Engineer: The target is chemotaxis protein CheX from Bacillaceae: MTTDAQKRTEAVTYLLNGTLTSIQNVIPMNLNIQKPNDLKQDPIIKFGVLIGITGDIKGKLILSAQSSVFSSIGESMYGMKLEGEMLTSFSGELGNMIAGGISTINDSNDLETNITAPTIMEGNTTIKGYEKAIQLNVEVEDKGEIEVYLLLD

The starting antibody Fv, numbered sequentially along its heavy (H:) and light (L:) chains, is: VH: QVQLQQSGAELAKPGASVNLSCKASGYSFTFYHMHWVKQRPGQGLEWIGYILLGLDDISYNQQFKDKATLTADKSSSTAYMQLSRLTYEDSSVYYCARKNLLSIIFDDESYVWGTGTTVTVSS VL: DVLMTQIPLSLPVSLGDQASISCRSSQNLKPFLGYYLLEWYLQKPGQSPKLLIYKASKRASGVPDRFSGSGSGTDFTLKISRVEAEDLGVYYCFQSSIPPFTFGSGTKLEIK

Predicted starting complex, target first:
């Protein structure tokens, strides 16, 4: 019999590997995934996408980067520079694509996890109220890094 | 470069408890699975469980849930297994083994094994 | 629990022979992200197990190319194209697809 703690441990592994695979599949650029590291301080998000997670695992998945990194990804995908509301809309759609990939992986592995629609974060937002955290960086060619946070309740 | 140093042999009486340690050196401690494995003399390998270092969540083999308690101490880079209510059936070599949390994505996966700790339960 | 059945339990060989070891799971091992989470280990007397093959078919670092792994679903095979003295010992398969994770019973590779 699998306990709630055992389900969370397995879910974290599937979720993180699945999230990074989804990022690799969605973003048509060369990516270099770094090893996870300890979170030194609460995340401060200037521009990012927040995806809520409920079910077998409860928490937040955050993709944070300078807005120029999201703009570079958008330019790669659409062939034009994105700014303002178009960049915000694209960043939300990017989050939707990534979340969709995660949901497919979760369904395939009998993981009962619900993924919310993405929320765009702009401004200096400090994220608090999590119990545990995993952070890693994804280098996007020479354009910068996406900080990936998995924050667990 | 990563080495897992396991504690020395244990001799214990039935009904007692022992604490086994597995100290990681060389590289980062957190965000690995630390597995524990039992091998009775001349027998095969049994998976006990793992602890996800850093989060300290545990996945037990139900067979061992009431026998083994897994913990970790980040400050000393050491994982622990306590074996309780020892019986003669607990006499075995116990291994720790470390696996990358992202082993599925990374092709360069190596399982690092400790050298084992022998536990002997004798009256 | 997933039972991992290894065949044969003992495999006597002459040096230079080809060896083949089978590992069969009692349940289909679903791949995760395209990979079967099945490993092969060699344990020599008095030593810790050493990884030979991971993801069913990938050789671990430093493992000679005479070792190969294959299989899918419920049936997995380890082959040694030309057995050398250093290959003698007990071979275990291990699945980490379905908790609790389970080892095969072992196959002793030994000289005739």
């Amino acid at each position: 019999m699998t306990t709630d703690a055992q389900k969370r441990t397995e879910a974290v592994t599937y979720l993180l590997n699945g999230t990074l695979t989804s990022i690799q599949n969605v973003i048509p650029m060369n990516l270099n995934i770094q090893k996870p590291n300890d979170l030194k301080q609460d995340p401060i998000i200037k521009f990012g996408v927040l995806i809520g997670i409920t079910g077998d695992i409860k928490g937040k998945l955050i993709l944070s980067a300078q807005s120029s990194v999201f703009s570079s990804i958008g330019e790669s995908m659409y062939g034009m520079k994105l700014e303002g509301e178009m960049l915000t809309s694209f960043s939300g759609e990017l989050g939707n694509m990534i979340a969709g990939g995660i949901s497919t992986i979760n369904d395939s592995n009998d993981l009962e996890t619900n993924i919310t629609a993405p929320t765009i974060m702009e401004g200096n937002t400090t994220i608090k109220g999590y119990e545990k955290a995993i952070q890693l960086n994804v280098e996007v060619e020479d354009k910068g890094e996406i900080e990936v946070y998995l924050l667990l309740d | 470069q990563v080495q897992l140093q396991q504690s020395g042999a244990e001799l214990a009486k039935p009904g007692a408890s022992v604490n086994l340690s597995c100290k990681a050196s060389g590289y980062s401690f957190t965000f690995y699975h630390m597995h524990w494995v039992k091998q009775r003399p001349g027998q095969g390998l049994e998976w006990i469980g793992y602890i996800l270092l850093g989060l300290d969540d545990i996945s037990y083999n139900q067979q061992f849930k009431d026998k083994a308690t897994l913990t970790a101490d980040k400050s000393s880079s050491t994982a622990y297994m306590q074996l309780s209510r020892l019986t003669y059936e607990d006499s075995s070599v116990y291994y720790c083994a470390r696996k990358n949390l992202l082993s599925i994505i990374f092709d360069d996966e190596s399982y690092v094994w400790g050298t084992g700790t022998t536990v002997t339960v004798s009256s | 629990d997933v039972l991992m059945t290894q065949i044969p339990l003992s495999l006597p060989v002459s040096l230079g022979d080809q060896a083949s070891i089978s590992c069969r799971s009692s349940q289909n091992l679903k791949p995760f992200l395209g990979y079967y989470l099945l490993e092969w280990y060699l344990q020599k007397p008095g030593q810790s197990p050493k990884l030979l093959i991971y993801k069913a078919s990938k050789r671990a670092s430093g493992v000679p190319d005479r070792f190969s792994g294959s299989g899918s679903g419920t049936d997995f095979t380890l082959k040694i194209s030309r057995v050398e003295a250093e290959d003698l010992g007990v071979y275990y398969c291990f699945q980490s697809s379905i908790p609790p994770f389970t080892f095969g019973s072992g196959t002793k590779l030994e000289i005739k």

Analyst: All structures and outcomes here are computed predictions, untested by experiment.

Engineer: What does H:H33F/L:L33Y do in the first round?

Analyst: It gives a better predicted binder, which becomes the working design. H:F33 trades the histidine's hydrogen bond to target T13 for packing against target T9. In CDR-L1, L:Y33 leaves target T21 but hydrogen-bonds to the backbone of target Y14 and G18. Either mutation could account for the gain.

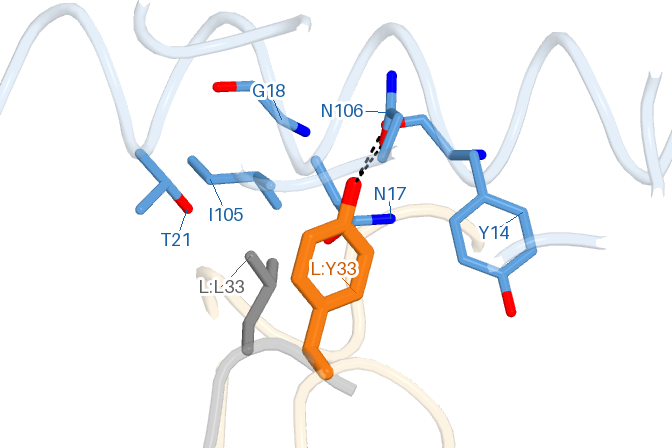
L:L33Y near target Y14, N17, G18 and I105, with the old side chain gray, the new one orange and target residues blue. Each close-up shows one of several predicted models, with close polar atoms joined by dashes; only those that persist from model to model count as bonds in the text.

Engineer: What about H:T30K/H:Y50A/H:F106Q?

Analyst: That is a poorer predicted binder, so it is dropped. H:K30 gains a salt bridge to target D38, but H:A50 loses target T9, and H:Q106 in CDR-H3 gives up the ring's contact with target I33 and K35. The lost aromatic packing may outweigh the new charge pair.

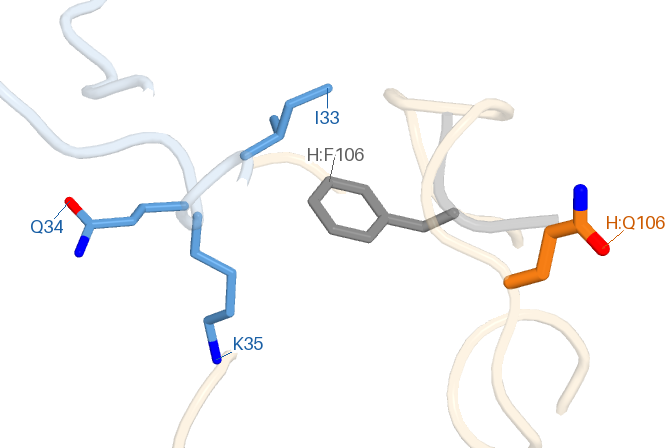
H:F106Q beside target I33, Q34 and K35.

Engineer: And H:S28L/H:T30F/H:F31N, all in CDR-H1?

Analyst: The predicted binder is far poorer, and the working design stands. H:L28 finds no lasting partner, while H:F30 lies against target D38. H:N31 keeps target P36 and I134 but loses N37 and D38. A small polar side chain probably suits this partly hydrophobic patch less well, though its effect isn't isolated.

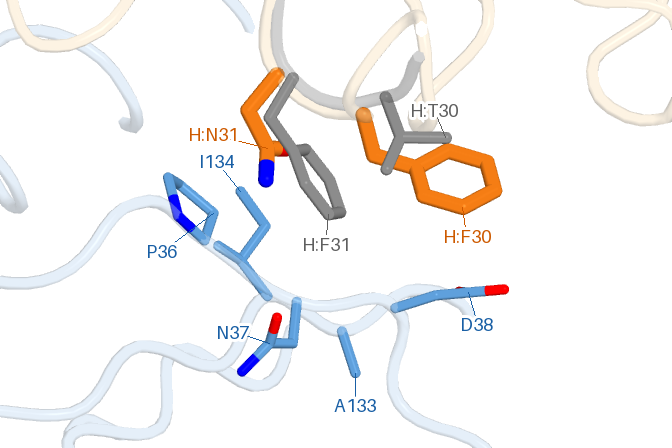
H:F31N and H:T30F with target P36, N37, D38 and I134.

Engineer: How does H:G54L/L:Y33L/L:P99L fare?

Analyst: It is a better predicted binder, and all three carry forward. In CDR-H2, glycine only grazed target K132; H:L54 makes a backbone hydrogen bond to it and rests against target I134, a plausible hydrophobic gain. L:L99 touches target Q6, as proline did. L:L33 restores the starting residue, so the design can improve even without the tyrosine's hydrogen bonds.

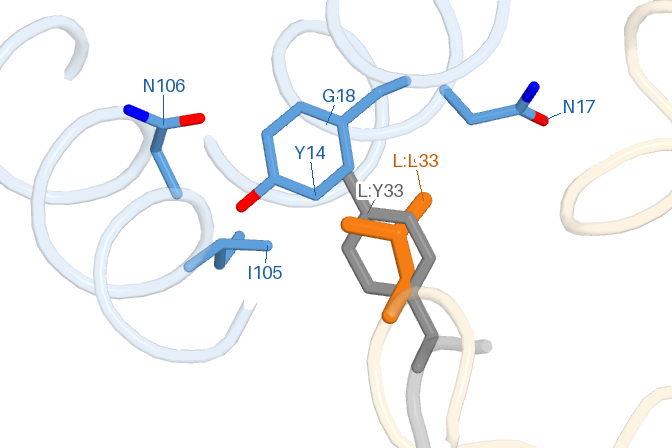
L:Y33L among target Y14, N17, G18 and I105.

Engineer: What comes of H:S103P/H:F106I in CDR-H3?

Analyst: A poorer predicted binder, which isn't kept. H:P103, like serine, only brushes target N17. H:I106 loses the phenylalanine's hold on target I33, Q34 and K35. Glutamine also lost contact here, suggesting that the ring's reach matters beyond hydrophobicity, although proline could also be constraining the loop.

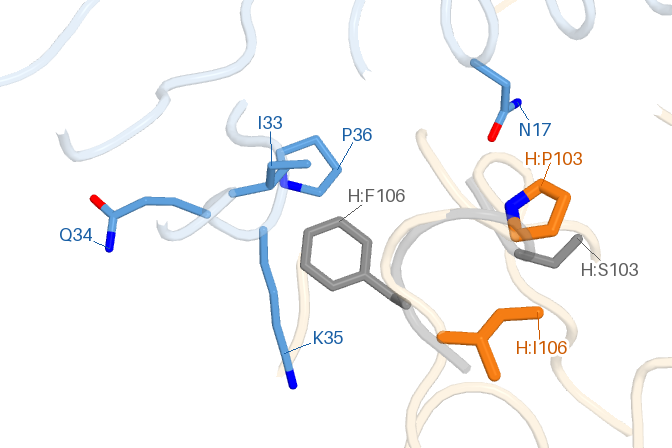
H:F106I and H:S103P with target N17, I33, Q34 and K35.

Engineer: What happens with H:L102V/L:L33R?

Analyst: This pair makes a poorer predicted binder and is set aside. H:L102 nestles among target L16, L20, P36 and L136, whereas the shorter valine reaches only L16. L:R33 keeps the leucine's partners and adds hydrogen bonds to target Y14 and the backbone of target G101 and I102. Those may not repay the lost hydrophobic contact or the cost of burying a charge.

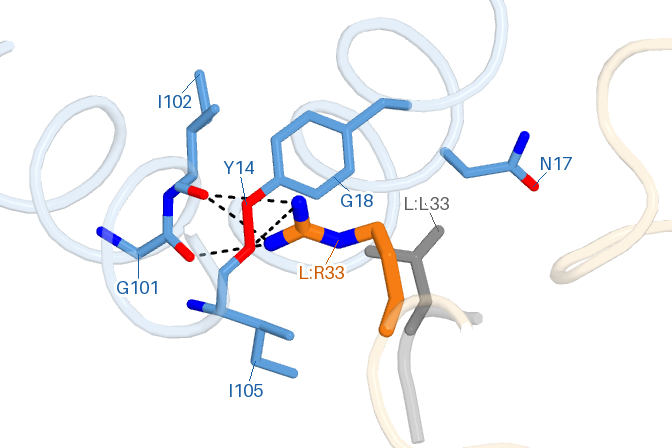
L:L33R with target Y14, G101, I102 and I105.

Engineer: And H:L55H/H:I105L/L:L33I?

Analyst: The result is a much poorer predicted binder, so nothing carries forward. H:H55 adds target R8 to its neighbours T9 and V12, H:L105 keeps target L20 and I33, and L:I33 loses target G18. The backbone hydrogen bond from H:I104 to target N17 also goes. These modest shifts don't clearly explain so large a drop.

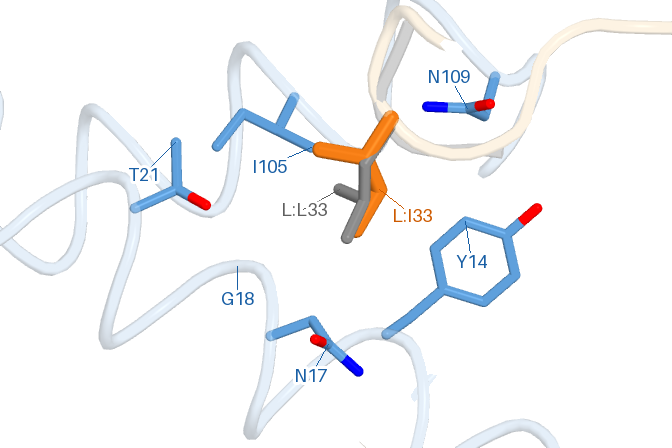
L:L33I near target Y14, N17, G18 and I105.

Engineer: Where does H:S28I/H:L102F land?

Analyst: It comes out a poorer predicted binder and is dropped. H:F102 meets the same hydrophobic residues as leucine. H:I28 settles against target N37, while target D38 loses its hydrogen bond with H:T30 and its salt bridge with framework residue H:K74. Those polar losses may be the cost, though the bulkier ring could contribute.

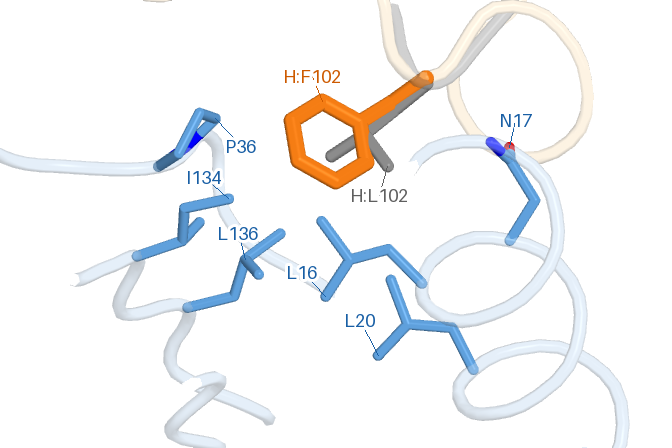
H:L102F among target L16, L20, P36 and L136.

Engineer: What about H:F31W/H:I104L/H:E109D?

Analyst: Predicted binding is about the same, so the working design stays. H:W31 extends beyond target P36 and I134 to L16 and L136. H:L104 preserves the backbone hydrogen bond to target N17, and H:D109 keeps the salt bridge to target K35 but not the packing. Each mutation conserves its chemistry, which may explain the tolerance.

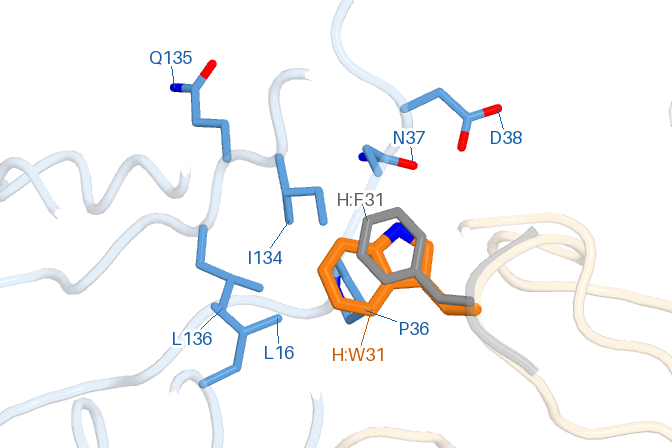
H:F31W with target L16, P36, I134 and L136.

Engineer: How does H:I104D/L:F32T do?

Analyst: It yields a poorer predicted binder and is discarded. H:D104 retains the contacts with target N17. L:F32 spanned T13 and Y14 on the target helix, but threonine reaches only Y14, and H:L54 loses its hydrogen bond to target K132. Reduced coverage of the helix is one possible cause, and the added charge another.

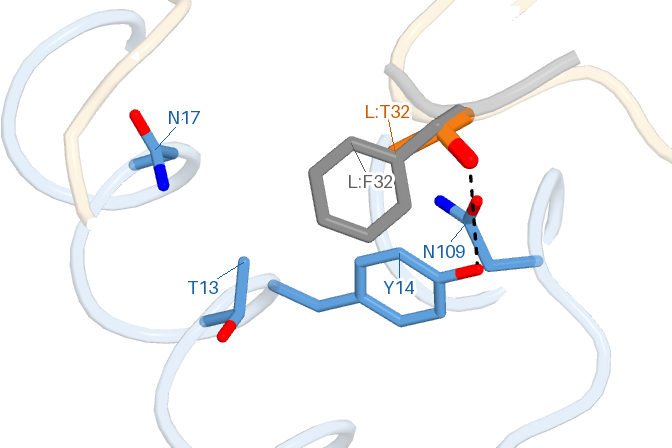
L:F32T beside target T13 and Y14.

Engineer: And L:F32L/L:L33P?

Analyst: Again the predicted binder is poorer, and neither is kept. L:L32 only skims target Y14 and N109, while L:P33 lets go of target Y14, N17, G18 and I105. L:K30 gains a salt bridge to target E10, apparently too little to replace the packing of CDR-L1.

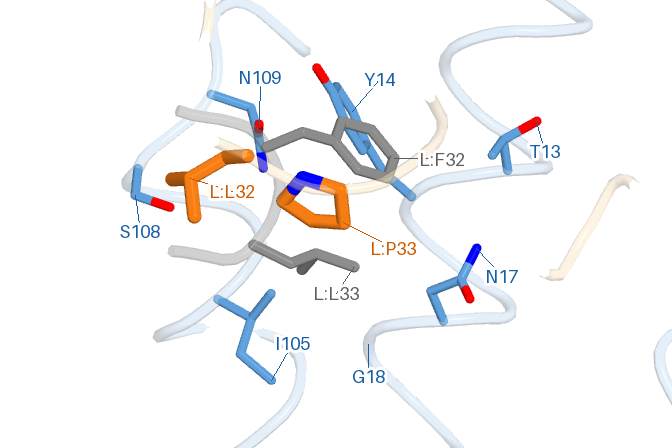
L:L33P and L:F32L with target T13, Y14, N17, G18 and I105.

Engineer: What does H:D57E/L:F32Y give?

Analyst: A far poorer predicted binder, leaving the working design unchanged. H:E57 keeps target A5 and T9 and adds a hydrogen bond to the backbone of target Q6. L:Y32 keeps its packing and bonds to the backbone of target T13 and Y14. The contacts don't explain the drop, though polar groups can pay more to shed water than they recover in hydrogen bonds.

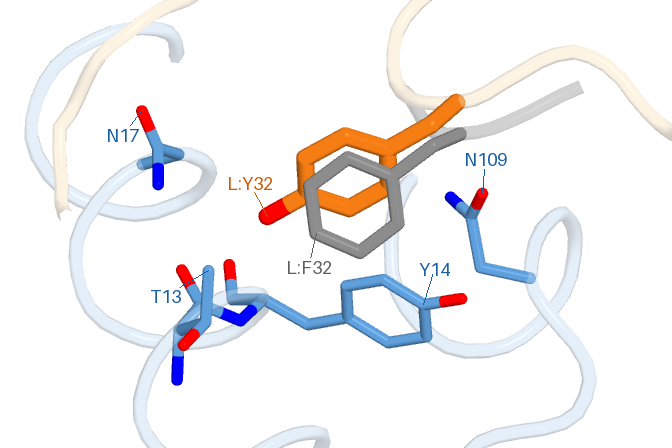
L:F32Y near target T13, Y14 and N17.

Engineer: How about H:L102T/H:E109F/L:F32T?

Analyst: That combination is a poorer predicted binder and isn't adopted. H:T102, like valine earlier, holds only L16 of the target's hydrophobic cluster. H:F109 still lies against target K35 but cannot form the salt bridge, and L:T32 again loses target T13. Any of these losses could contribute.

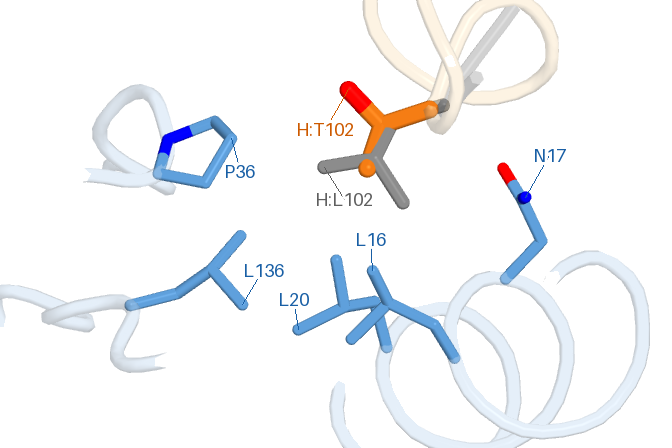
H:L102T among target L16, L20, P36 and L136.

Engineer: What follows from H:L54Y/H:L101G/H:L102Y?

Analyst: The predicted binder is much poorer, so the working design holds. H:Y54 adds a hydrogen bond to the backbone of target A133. However, H:G101 loses target T13 and N17, and H:Y102 leaves the hydrophobic cluster, making only a backbone hydrogen bond to target N17. Losing the packing of these CDR-H3 leucines probably dominates.

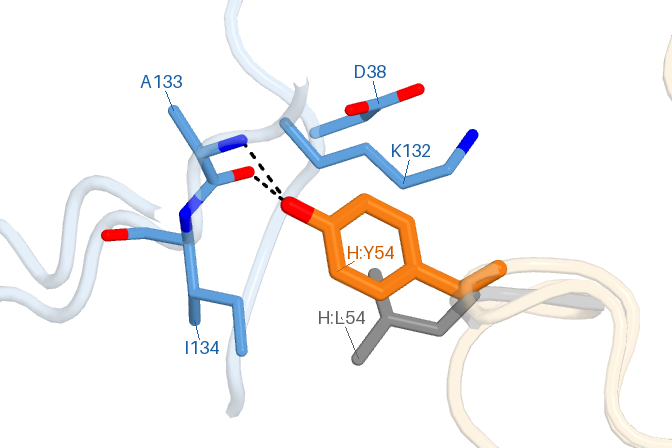
H:L54Y beside target K132, A133 and I134.

Engineer: And H:S28H/L:P31L?

Analyst: As a predicted binder it is roughly level, and it isn't carried forward. H:H28 gains a hydrogen bond to target D38 as H:T30 loses its own, which looks like an even exchange. L:P31 hardly met target N109, so little is lost when leucine makes no lasting contact.

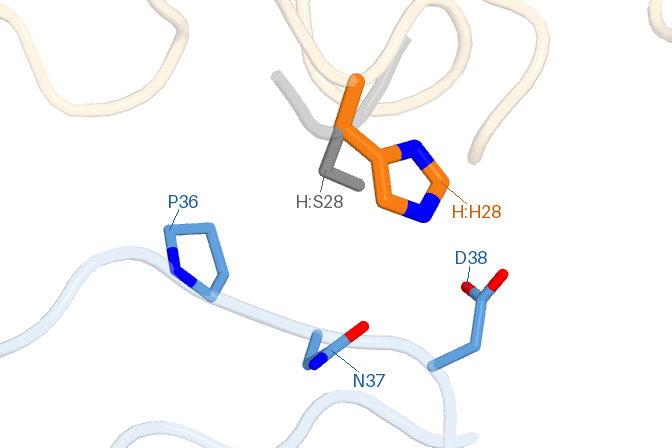
H:S28H near target P36, N37 and D38.

Engineer: What about H:N100H/H:S103F?

Analyst: These make a better predicted binder, the new working design. H:N100 had no stable partner, whereas histidine rests against target P36. H:S103 only brushed target N17, whereas phenylalanine leans on target T13. Both rings seem to put underused CDR-H3 positions to work while existing contacts hold, though their contributions can't be separated.

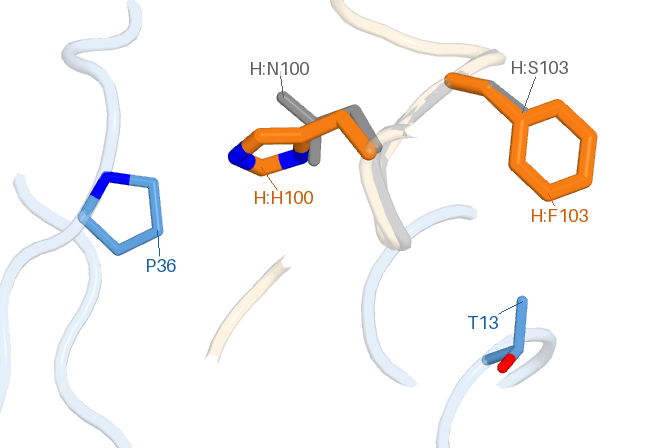
H:S103F and H:N100H with target T13 and P36.

Engineer: How does H:Y32P/H:F33Y turn out?

Analyst: It is a far poorer predicted binder and is dropped. H:P32 loses a faint contact with target K35, and H:Y33 only grazes target T9. Despite some gains elsewhere, H:H100 loses target P36 and H:L101 loses target T13. Proline may reshape CDR-H1 and disturb CDR-H3, though the added hydroxyl could also matter.

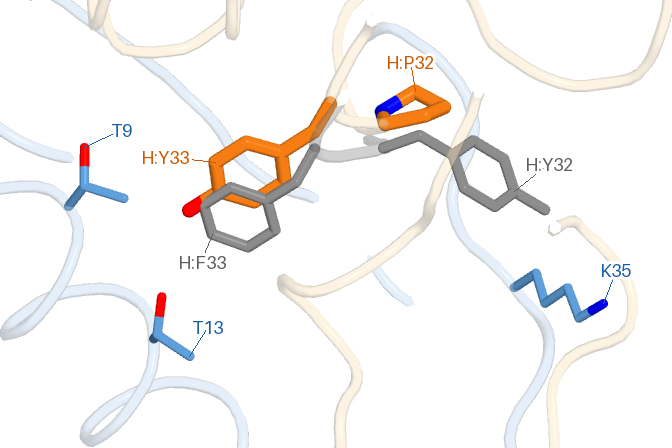
H:F33Y and H:Y32P with target T9, T13 and K35.

Engineer: Which design is best overall?

Analyst: The one from round sixteen, carrying H:H33F/H:G54L/H:N100H/H:S103F/L:P99L. It is a far better predicted binder than the start, with a confidently modelled interface: VH: QVQLQQSGAELAKPGASVNLSCKASGYSFTFYFMHWVKQRPGQGLEWIGYILLLLDDISYNQQFKDKATLTADKSSSTAYMQLSRLTYEDSSVYYCARKHLLFIIFDDESYVWGTGTTVTVSS VL: DVLMTQIPLSLPVSLGDQASISCRSSQNLKPFLGYYLLEWYLQKPGQSPKLLIYKASKRASGVPDRFSGSGSGTDFTLKISRVEAEDLGVYYCFQSSILPFTFGSGTKLEIK

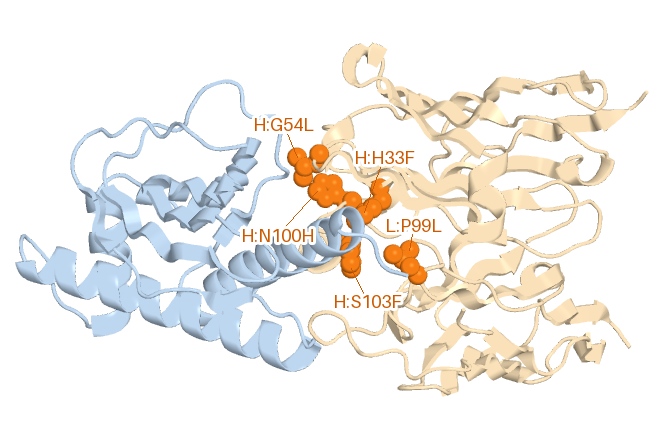
The final complex, with the target pale blue, the binder pale orange and side chains that differ from the start as orange spheres.

Engineer: What does this target want from a binder?

Analyst: The predictions favor a hydrophobic centre built on CDR-H3, though mutations came in groups, so individual preferences are inferred. H:L102 suits the cluster of target L16, L20, P36 and L136; every round replacing it fared worse. H:L101 and H:F103 cover target T13, H:H100 meets target P36, and aromatic H:F106 spans target I33 to K35.

Around that centre, they favor an aromatic at H:31 and leucine at H:54 against target I134, H:F33 against target T9, and L:F32 with leucine or tyrosine at L:33 around target Y14. Polar contacts worth preserving link H:T30 and H:K74 to target D38, an acid at H:109 to target K35, and the CDR-H3 backbone to target N17.

They disfavor shrinking the central hydrophobic side chains, and every round introducing a loop proline fared worse. Extra hydrogen bonds alone are an unreliable guide. Predicted binding tends to improve when small or idle loop residues gain packing and the hydrophobic centre stays intact.